Interviewer: One valine on the target meets both a strand and a helix of the binder. The target is a putative transcriptional regulator from Paenibacillus, possibly a single domain of it, and the binder is a 63-residue minibinder.

The target sequence is: MIKIKIAEMLGKHKMSRKDLAEATGIRQATVGLLYNEEIKRIEVEWLDKICKVFNCSLTDIIDYYPDDMITEESSYVLQNNKLEEQPHLKRIIRTNE

The starting design is: GPEEDPANAVPLLALPGVRALLAPSGRVVIDPDERADSRLFIRIADRAMEIYRERLRERAAAQ

Co-folded model of the target and the binder:
């Protein structure tokens, strides 16, 4: 399970959860779930705004807590640290505008 | 909501245990499972953030 260390960063910046919600525009309920480390799906917009507010990178706020130590099954990733098989995942964004 | 449902989303990136998805709403969402690796998560998130920023620039230019 992935954890975002919101509580630690709030303490460093002397901010409340309400302050973060106001600064990022993220709903206060969502900030609460991030704070309690209960959220599973993460919008990229949230990460972008949180890192901007804290002036930090993802590596500063992300921890990994696996449920067990089972190594992964897919061999697609083993090759040279690349995104597997689709190096041209350049733009599959089909926007409606 | 149903707009963020993985069944309705377009996969943008995939690594073992984690995907980045484009929801019909236009949101870019990272969807890890219980075996997600933080290293792989960060890699997907970095790339997905570039895609998100490109979408923001395209929207601003269209307005």
């Amino acid at each position: 399970m992935i954890k975002i260390k919101i509580a630690e960063m709030l303490g460093k910046h002397k901010m409340s959860r309400k302050d973060l919600a106001e600064a990022t525009g993220i709903r206060q309920a969502t900030v609460g779930l991030l704070y309690n480390e209960e959220i599973k799906r993460i919008e990229v917009e949230w990460l972008d705004k949180i890192c901007k507010v804290f002036n930090c990178s993802l590596t500063d706020i992300i921890d990994y807590y696996p449920d067990d130590m089972i190594t992964e099954e897919s061999s697609y990733v083993l090759q040279n640290n690349k995104l597997e098989e689709q190096p041209h995942l350049k733009r599959i964004i089909r926007t409606n505008e | 909501g149903p707009e963020e449902d993985p069944a309705n989303a377009v996969p943008l990136l995939a690594l073992p245990g984690v995907r980045a998805l484009l929801a019909p709403s236009g949101r870019v969402v990272i969807d890890p499972d219980e075996r997600a690796d933080s290293r792989l998560f960060i890699r997907i998130a970095d790339r997905a953030m570039e895609i998100y920023r490109e979408r923001l620039r395209e929207r601003a230019a269209a307005q």

How do they fit together?

Designer: That valine is Val44. The binder's third strand pairs with the target backbone at Ile42 and Val44, while its second helix covers target residues including Val44, Leu47, Leu58 and Ile62. Every structure here, and whether a mutation helps or harms binding, is a computed prediction that no measurement has confirmed.

Interviewer: What happens in the first trial, with P6D in the first helix and R35K in a loop?

Designer: The modelled interface holds about level, so the start remains the working design. Binder Pro6 rests against target Arg41, whereas Asp6 only grazes it despite their opposite charges. Binder Lys35 loses the arginine's faint contact with target Tyr64 and Asp68, while a shift brings binder Arg39 against that tyrosine.

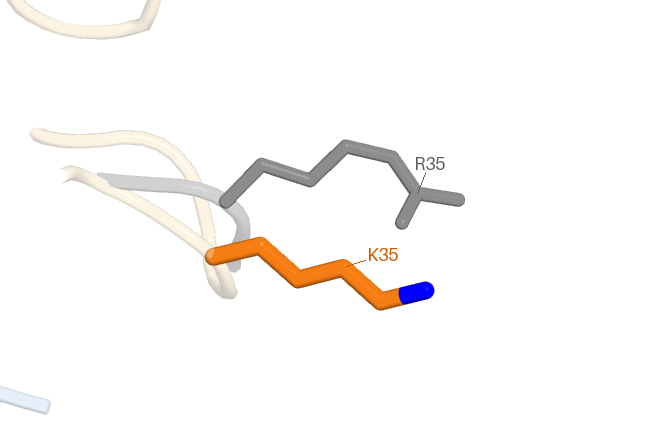
R35K is shown with the old side chain gray and the new one orange; target residues, blue in close-ups, are too distant to be drawn here. Dashes in these pictures mark polar contacts in a single prediction; only those that persist from model to model count as bonds in the text.

Interviewer: And Y52T, in the second helix?

Designer: The modelled interface deteriorates. Binder Tyr52 lies across target Val44, Glu45 and Asp48, and with threonine there is no reliable placement for the binder. The short side chain probably cannot cover the surface that the ring spans. Tyrosine stays.

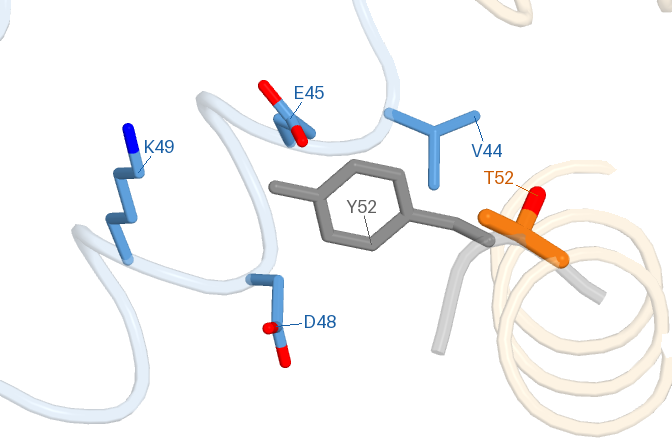
Y52T is shown beside target Val44, Glu45, Asp48 and Lys49.

Interviewer: What does L15V do in the first strand?

Designer: It leaves the modelled interface much the same and is not kept. Binder Leu15 sits against target Leu83; in a shifted pose, the smaller valine just brushes target Leu89 and Ile92. That suggests the original hydrophobic contact contributes little.

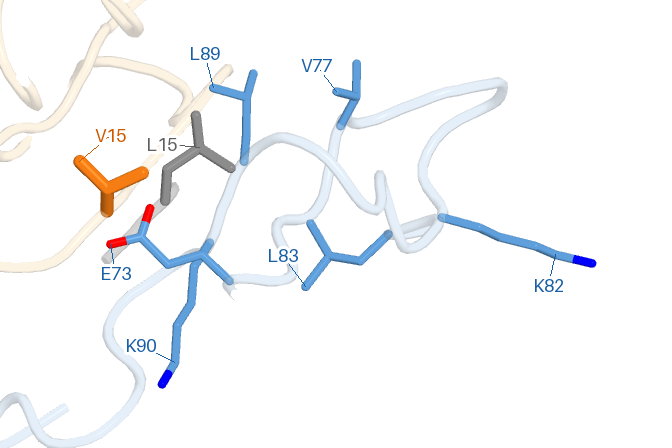
L15V appears with nearby target residues including Leu83 and Leu89.

Interviewer: How about D46H with E54D, both in the second helix?

Designer: There is no appreciable change in the modelled interface, and neither is carried forward. Binder His46 settles against target Leu58, which the aspartate hardly reaches, and position 54 makes no lasting contact either way. The binder shifts, and its Arg39 meets target Tyr64. The contacts do not explain why this extra packing brings no gain.

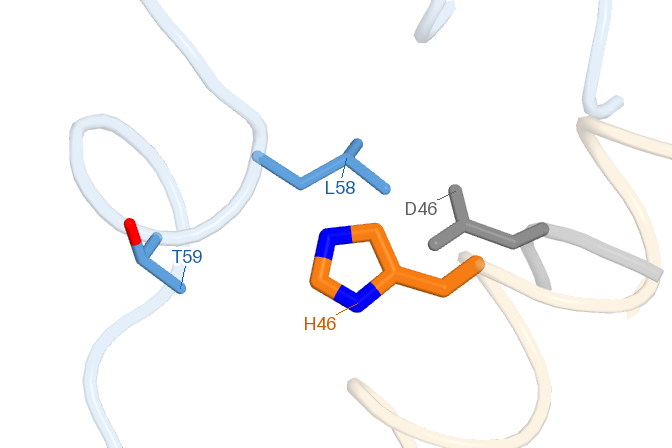
D46H is shown next to target Leu58 and Thr59.

Interviewer: What comes of L12Y in the first strand with I42N in the second helix?

Designer: The modelled interface deteriorates sharply, and both are dropped. Binder Ile42 normally packs against target Thr59 and Ile62, while binder Leu12 skims target Leu89 and Ile93. The variant has no dependable pose. A polar asparagine plausibly suits that largely nonpolar patch poorly, but this trial cannot separate the mutations.

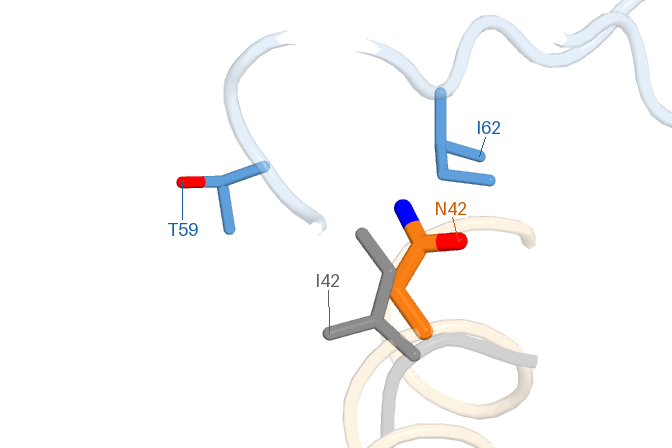
I42N is shown with target Thr59 and Ile62.

Interviewer: And L12Y paired with its strand neighbour A14V?

Designer: Here too the modelled interface deteriorates greatly, leaving the working design unchanged. Binder Ala14 has only a glancing contact with target Leu83, and the variant cannot be placed with confidence. The shared L12Y makes a bulky ring at binder position 12 a suspect in both trials, though it is never tested alone.

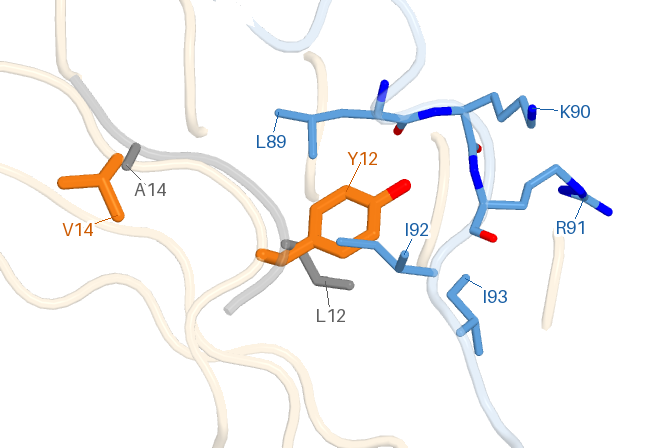
L12Y and A14V appear with the target stretch from Leu89 to Ile93.

Interviewer: What about P32I, in the third strand?

Designer: The modelled interface improves, and this becomes the working design. Binder Pro32 scarcely reaches target Lys40. Isoleucine forms a backbone hydrogen bond with it and packs against target Ile2 and Ile42. Proline has no amide hydrogen and restricts the backbone, so replacing it probably extends the strand pairing while adding hydrophobic contact. As the pose adjusts, binder Ser38 gains a hydrogen bond to the backbone of target Asp63. Binder Asp31 loses its packing against target Arg41 but retains the salt bridge.

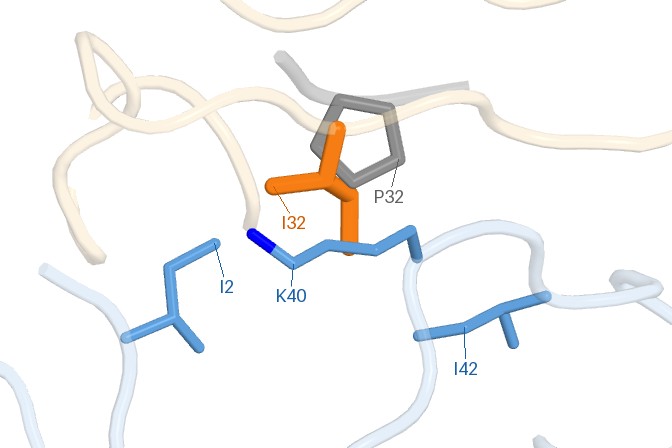
P32I is shown among target Ile2, Lys40 and Ile42.

Interviewer: How do I30Q and D31A fare on that same strand?

Designer: The modelled interface deteriorates severely, so neither stays. In the working design, binder Ile30 pairs with the backbone of target Ile42 and leans on target Val44, while binder Asp31 forms the salt bridge to target Arg41. No convincing pose emerges for the variant. Glutamine brings a polar group to a hydrophobic contact and alanine removes the charge, and either could matter.

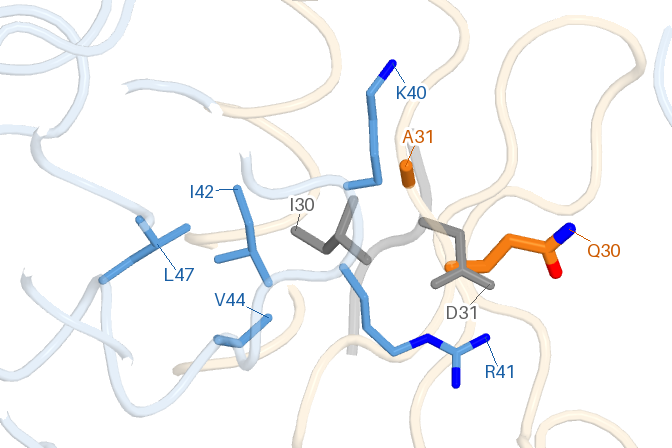
I30Q and D31A appear with target residues including Arg41, Ile42 and Val44.

Interviewer: What follows from P16L in a loop and S38K in the second helix?

Designer: A large deterioration of the modelled interface, and both are set aside. Binder position 16 has no stable contact before or after. Binder Lys38 trades serine's hydrogen bond to the target's Asp63 backbone for one to its Met1 backbone, and lies against target Met1, Ile2 and Tyr64. Meanwhile binder Ala36 loses target Ile2, and binder Phe41 loses target Leu47. The long lysine may disturb its neighbours' packing, although an effect of P16L on the fold is also possible.

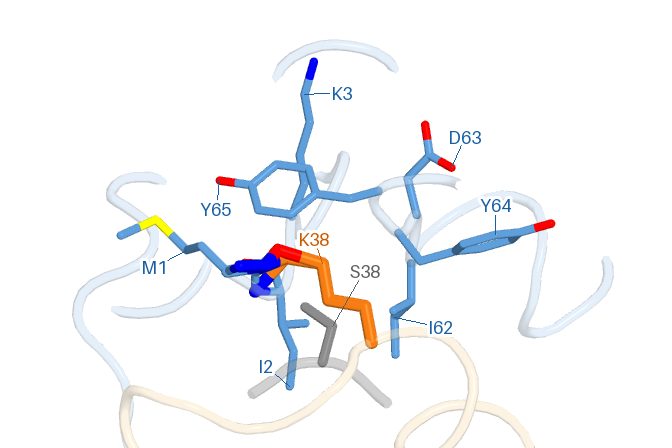
S38K is shown with target residues including Met1, Ile2, Asp63 and Tyr64.

Interviewer: And S38W alone?

Designer: The modelled interface deteriorates, so serine remains. Tryptophan still touches target Tyr64 but gives up the hydrogen bond to target Asp63. The binder shifts: its Ile32 leaves target Ile2, its Phe41 leaves target Leu47, and its Ile42 exchanges target Thr59 for Leu58. Together with the lysine result, this suggests a spot suited to a small hydrogen-bonding side chain.

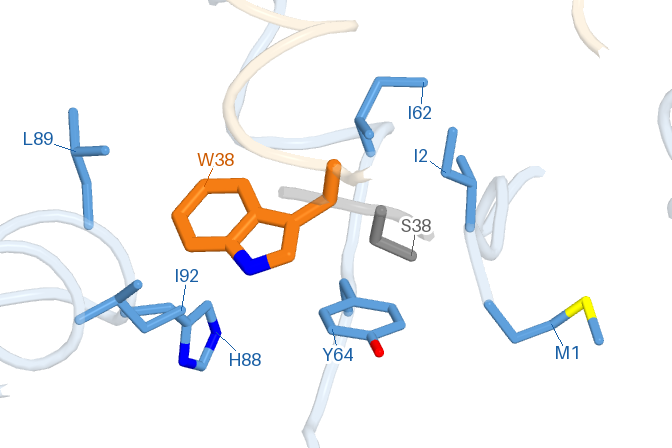
S38W appears with target residues including Met1, Ile2, Ile62 and Tyr64.

Interviewer: What happens with I30P in the third strand and R39D in the second helix?

Designer: The modelled interface deteriorates heavily, and the pair is discarded. Beforehand, binder Ile30 engages target Ile42 and Val44, and binder Arg39 rests on target Ile70. Afterwards the binder's position is uncertain. Proline cannot donate a backbone hydrogen bond and probably breaks the strand pairing, though the charge reversal may contribute.

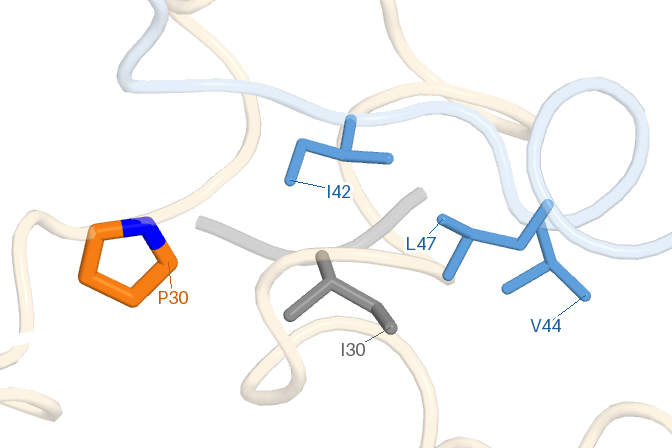
I30P is shown beside target Ile42, Val44 and Leu47.

Interviewer: How about I32H, with A36W in the following loop?

Designer: With these the modelled interface deteriorates greatly, and neither is retained. Binder Ile32 and Ala36 both touch target Ile2 and form backbone hydrogen bonds to target Lys40 and Met1, respectively. The variant yields no trustworthy pose. Histidine is more polar than isoleucine and tryptophan far larger than alanine, so poorer packing and crowding are both plausible.

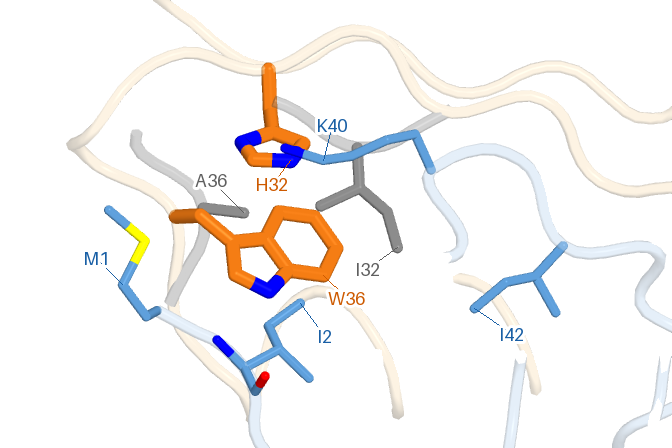
I32H and A36W appear with target Met1, Ile2, Lys40 and Ile42.

Interviewer: And V29Y with I30Q, side by side in the third strand?

Designer: The modelled interface deteriorates steeply, and the working design stands. Binder Val29 lies against target Glu43, next to where binder Ile30 meets target Val44, but the variant's contacts cannot be read reliably. Both trials containing I30Q fare badly, which points toward the polar glutamine without clearing its partners.

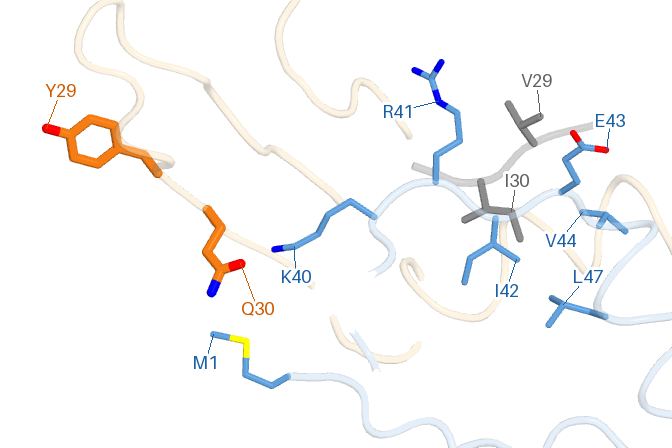
V29Y and I30Q are shown with target residues including Arg41, Ile42, Glu43 and Val44.

Interviewer: What does I30M do together with R39H?

Designer: The modelled interface deteriorates, so both are left behind. Binder Met30 preserves the backbone bond to target Ile42 and the contact with target Val44. In a shifted pose, binder His39 keeps target Ile70, adds target Tyr64 and hydrogen-bonds to the backbone of target Tyr65. These contacts do not account for the decline. Perhaps flexible methionine supports the strand less well than branched isoleucine.

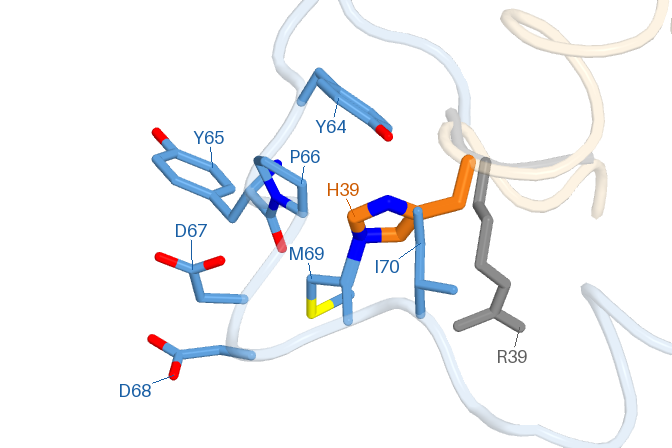
R39H appears with the target stretch from Tyr64 to Ile70.

Interviewer: What comes of L12I in the first strand with Y52W in the second helix?

Designer: The modelled interface improves, and both join the working design. Binder position 12 has no persistent contact here with either side chain. Binder Trp52 covers target Val44, Glu45 and Asp48, as tyrosine does. Its larger ring may cover them more fully, which would fit the threonine result, but the credit cannot be assigned. The gain comes despite a shift that separates binder Ile32 from target Ile42 and binder Ala36 from target Ile2.

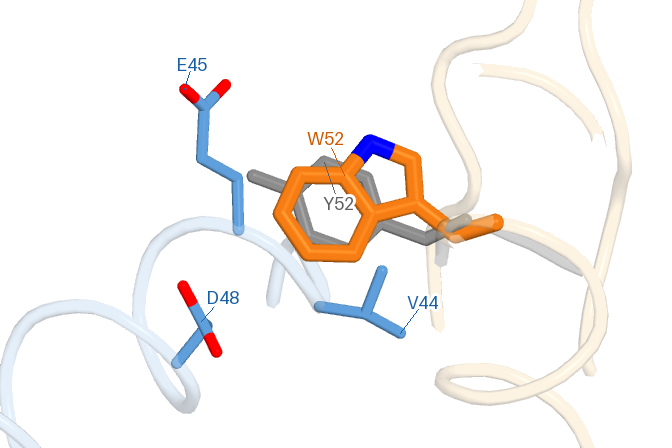
Y52W is shown against target Val44, Glu45 and Asp48.

Interviewer: And D33K with D37T, in the loop before the second helix?

Designer: The modelled interface improves with this pair, and both are kept. Binder Lys33 lightly touches target Met1, where the aspartate has no steady partner. Binder Thr37 grazes target Met1 and Ile2, like the aspartate it replaces. The pose shifts, and binder Ile32 regains target Ile42. Removing the negative charges may let the loop settle differently, though such faint contacts explain little and neither mutation is isolated.

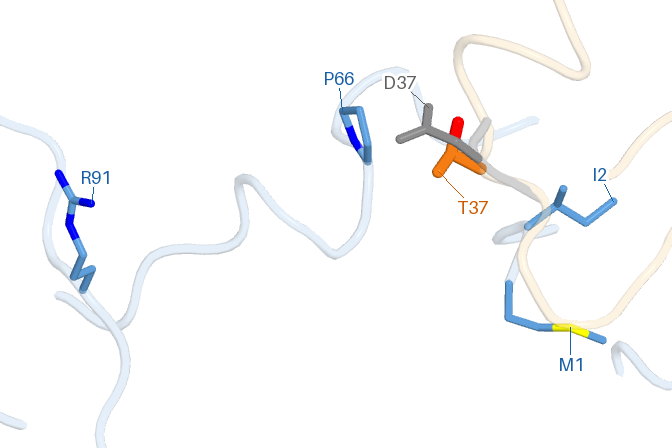
D37T appears with target Met1, Ile2, Pro66 and Arg91.

Interviewer: Which design is best overall?

Designer: The one carrying L12I, P32I, D33K, D37T and Y52W. Its modelled interface improves greatly over the start and is predicted with confidence.

Its sequence is: GPEEDPANAVPILALPGVRALLAPSGRVVIDIKERATSRLFIRIADRAMEIWRERLRERAAAQ

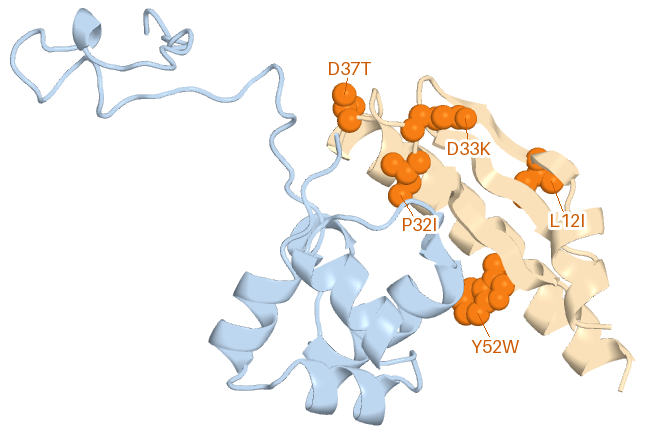
The whole final complex is shown with the target pale blue, the binder pale orange and the side chains that differ from the start as orange spheres.

Interviewer: So what does this target want from a binder?

Designer: The predictions favor a strand whose Val28, Ile30 and Ile32 pair with the backbone of target Val44, Ile42 and Lys40 and supply branched hydrophobic side chains. Alongside them, binder Arg27 and Asp31 complement the charges of target Glu43 and Arg41, and the following loop bonds to the backbone of target Met1.

On the binder's helix, they favor a small serine at 38, bonding to the target backbone at Lys3 and Asp63, and a broad aromatic ring at 52. Binder Phe41, Ile42 and Met49 cover the hydrophobic surface around target Leu47, Leu58 and Ile62, while binder Arg53 forms a salt bridge with target Asp48. Several of these positions are never varied, so their roles rest on contacts alone.

The predictions argue against proline in the pairing strand, bulk at binder position 38 and a short side chain at 52. With less certainty, because those mutations come in pairs, they also discourage polar side chains at binder positions 30, 32 and 42, and large rings at 12 and 36.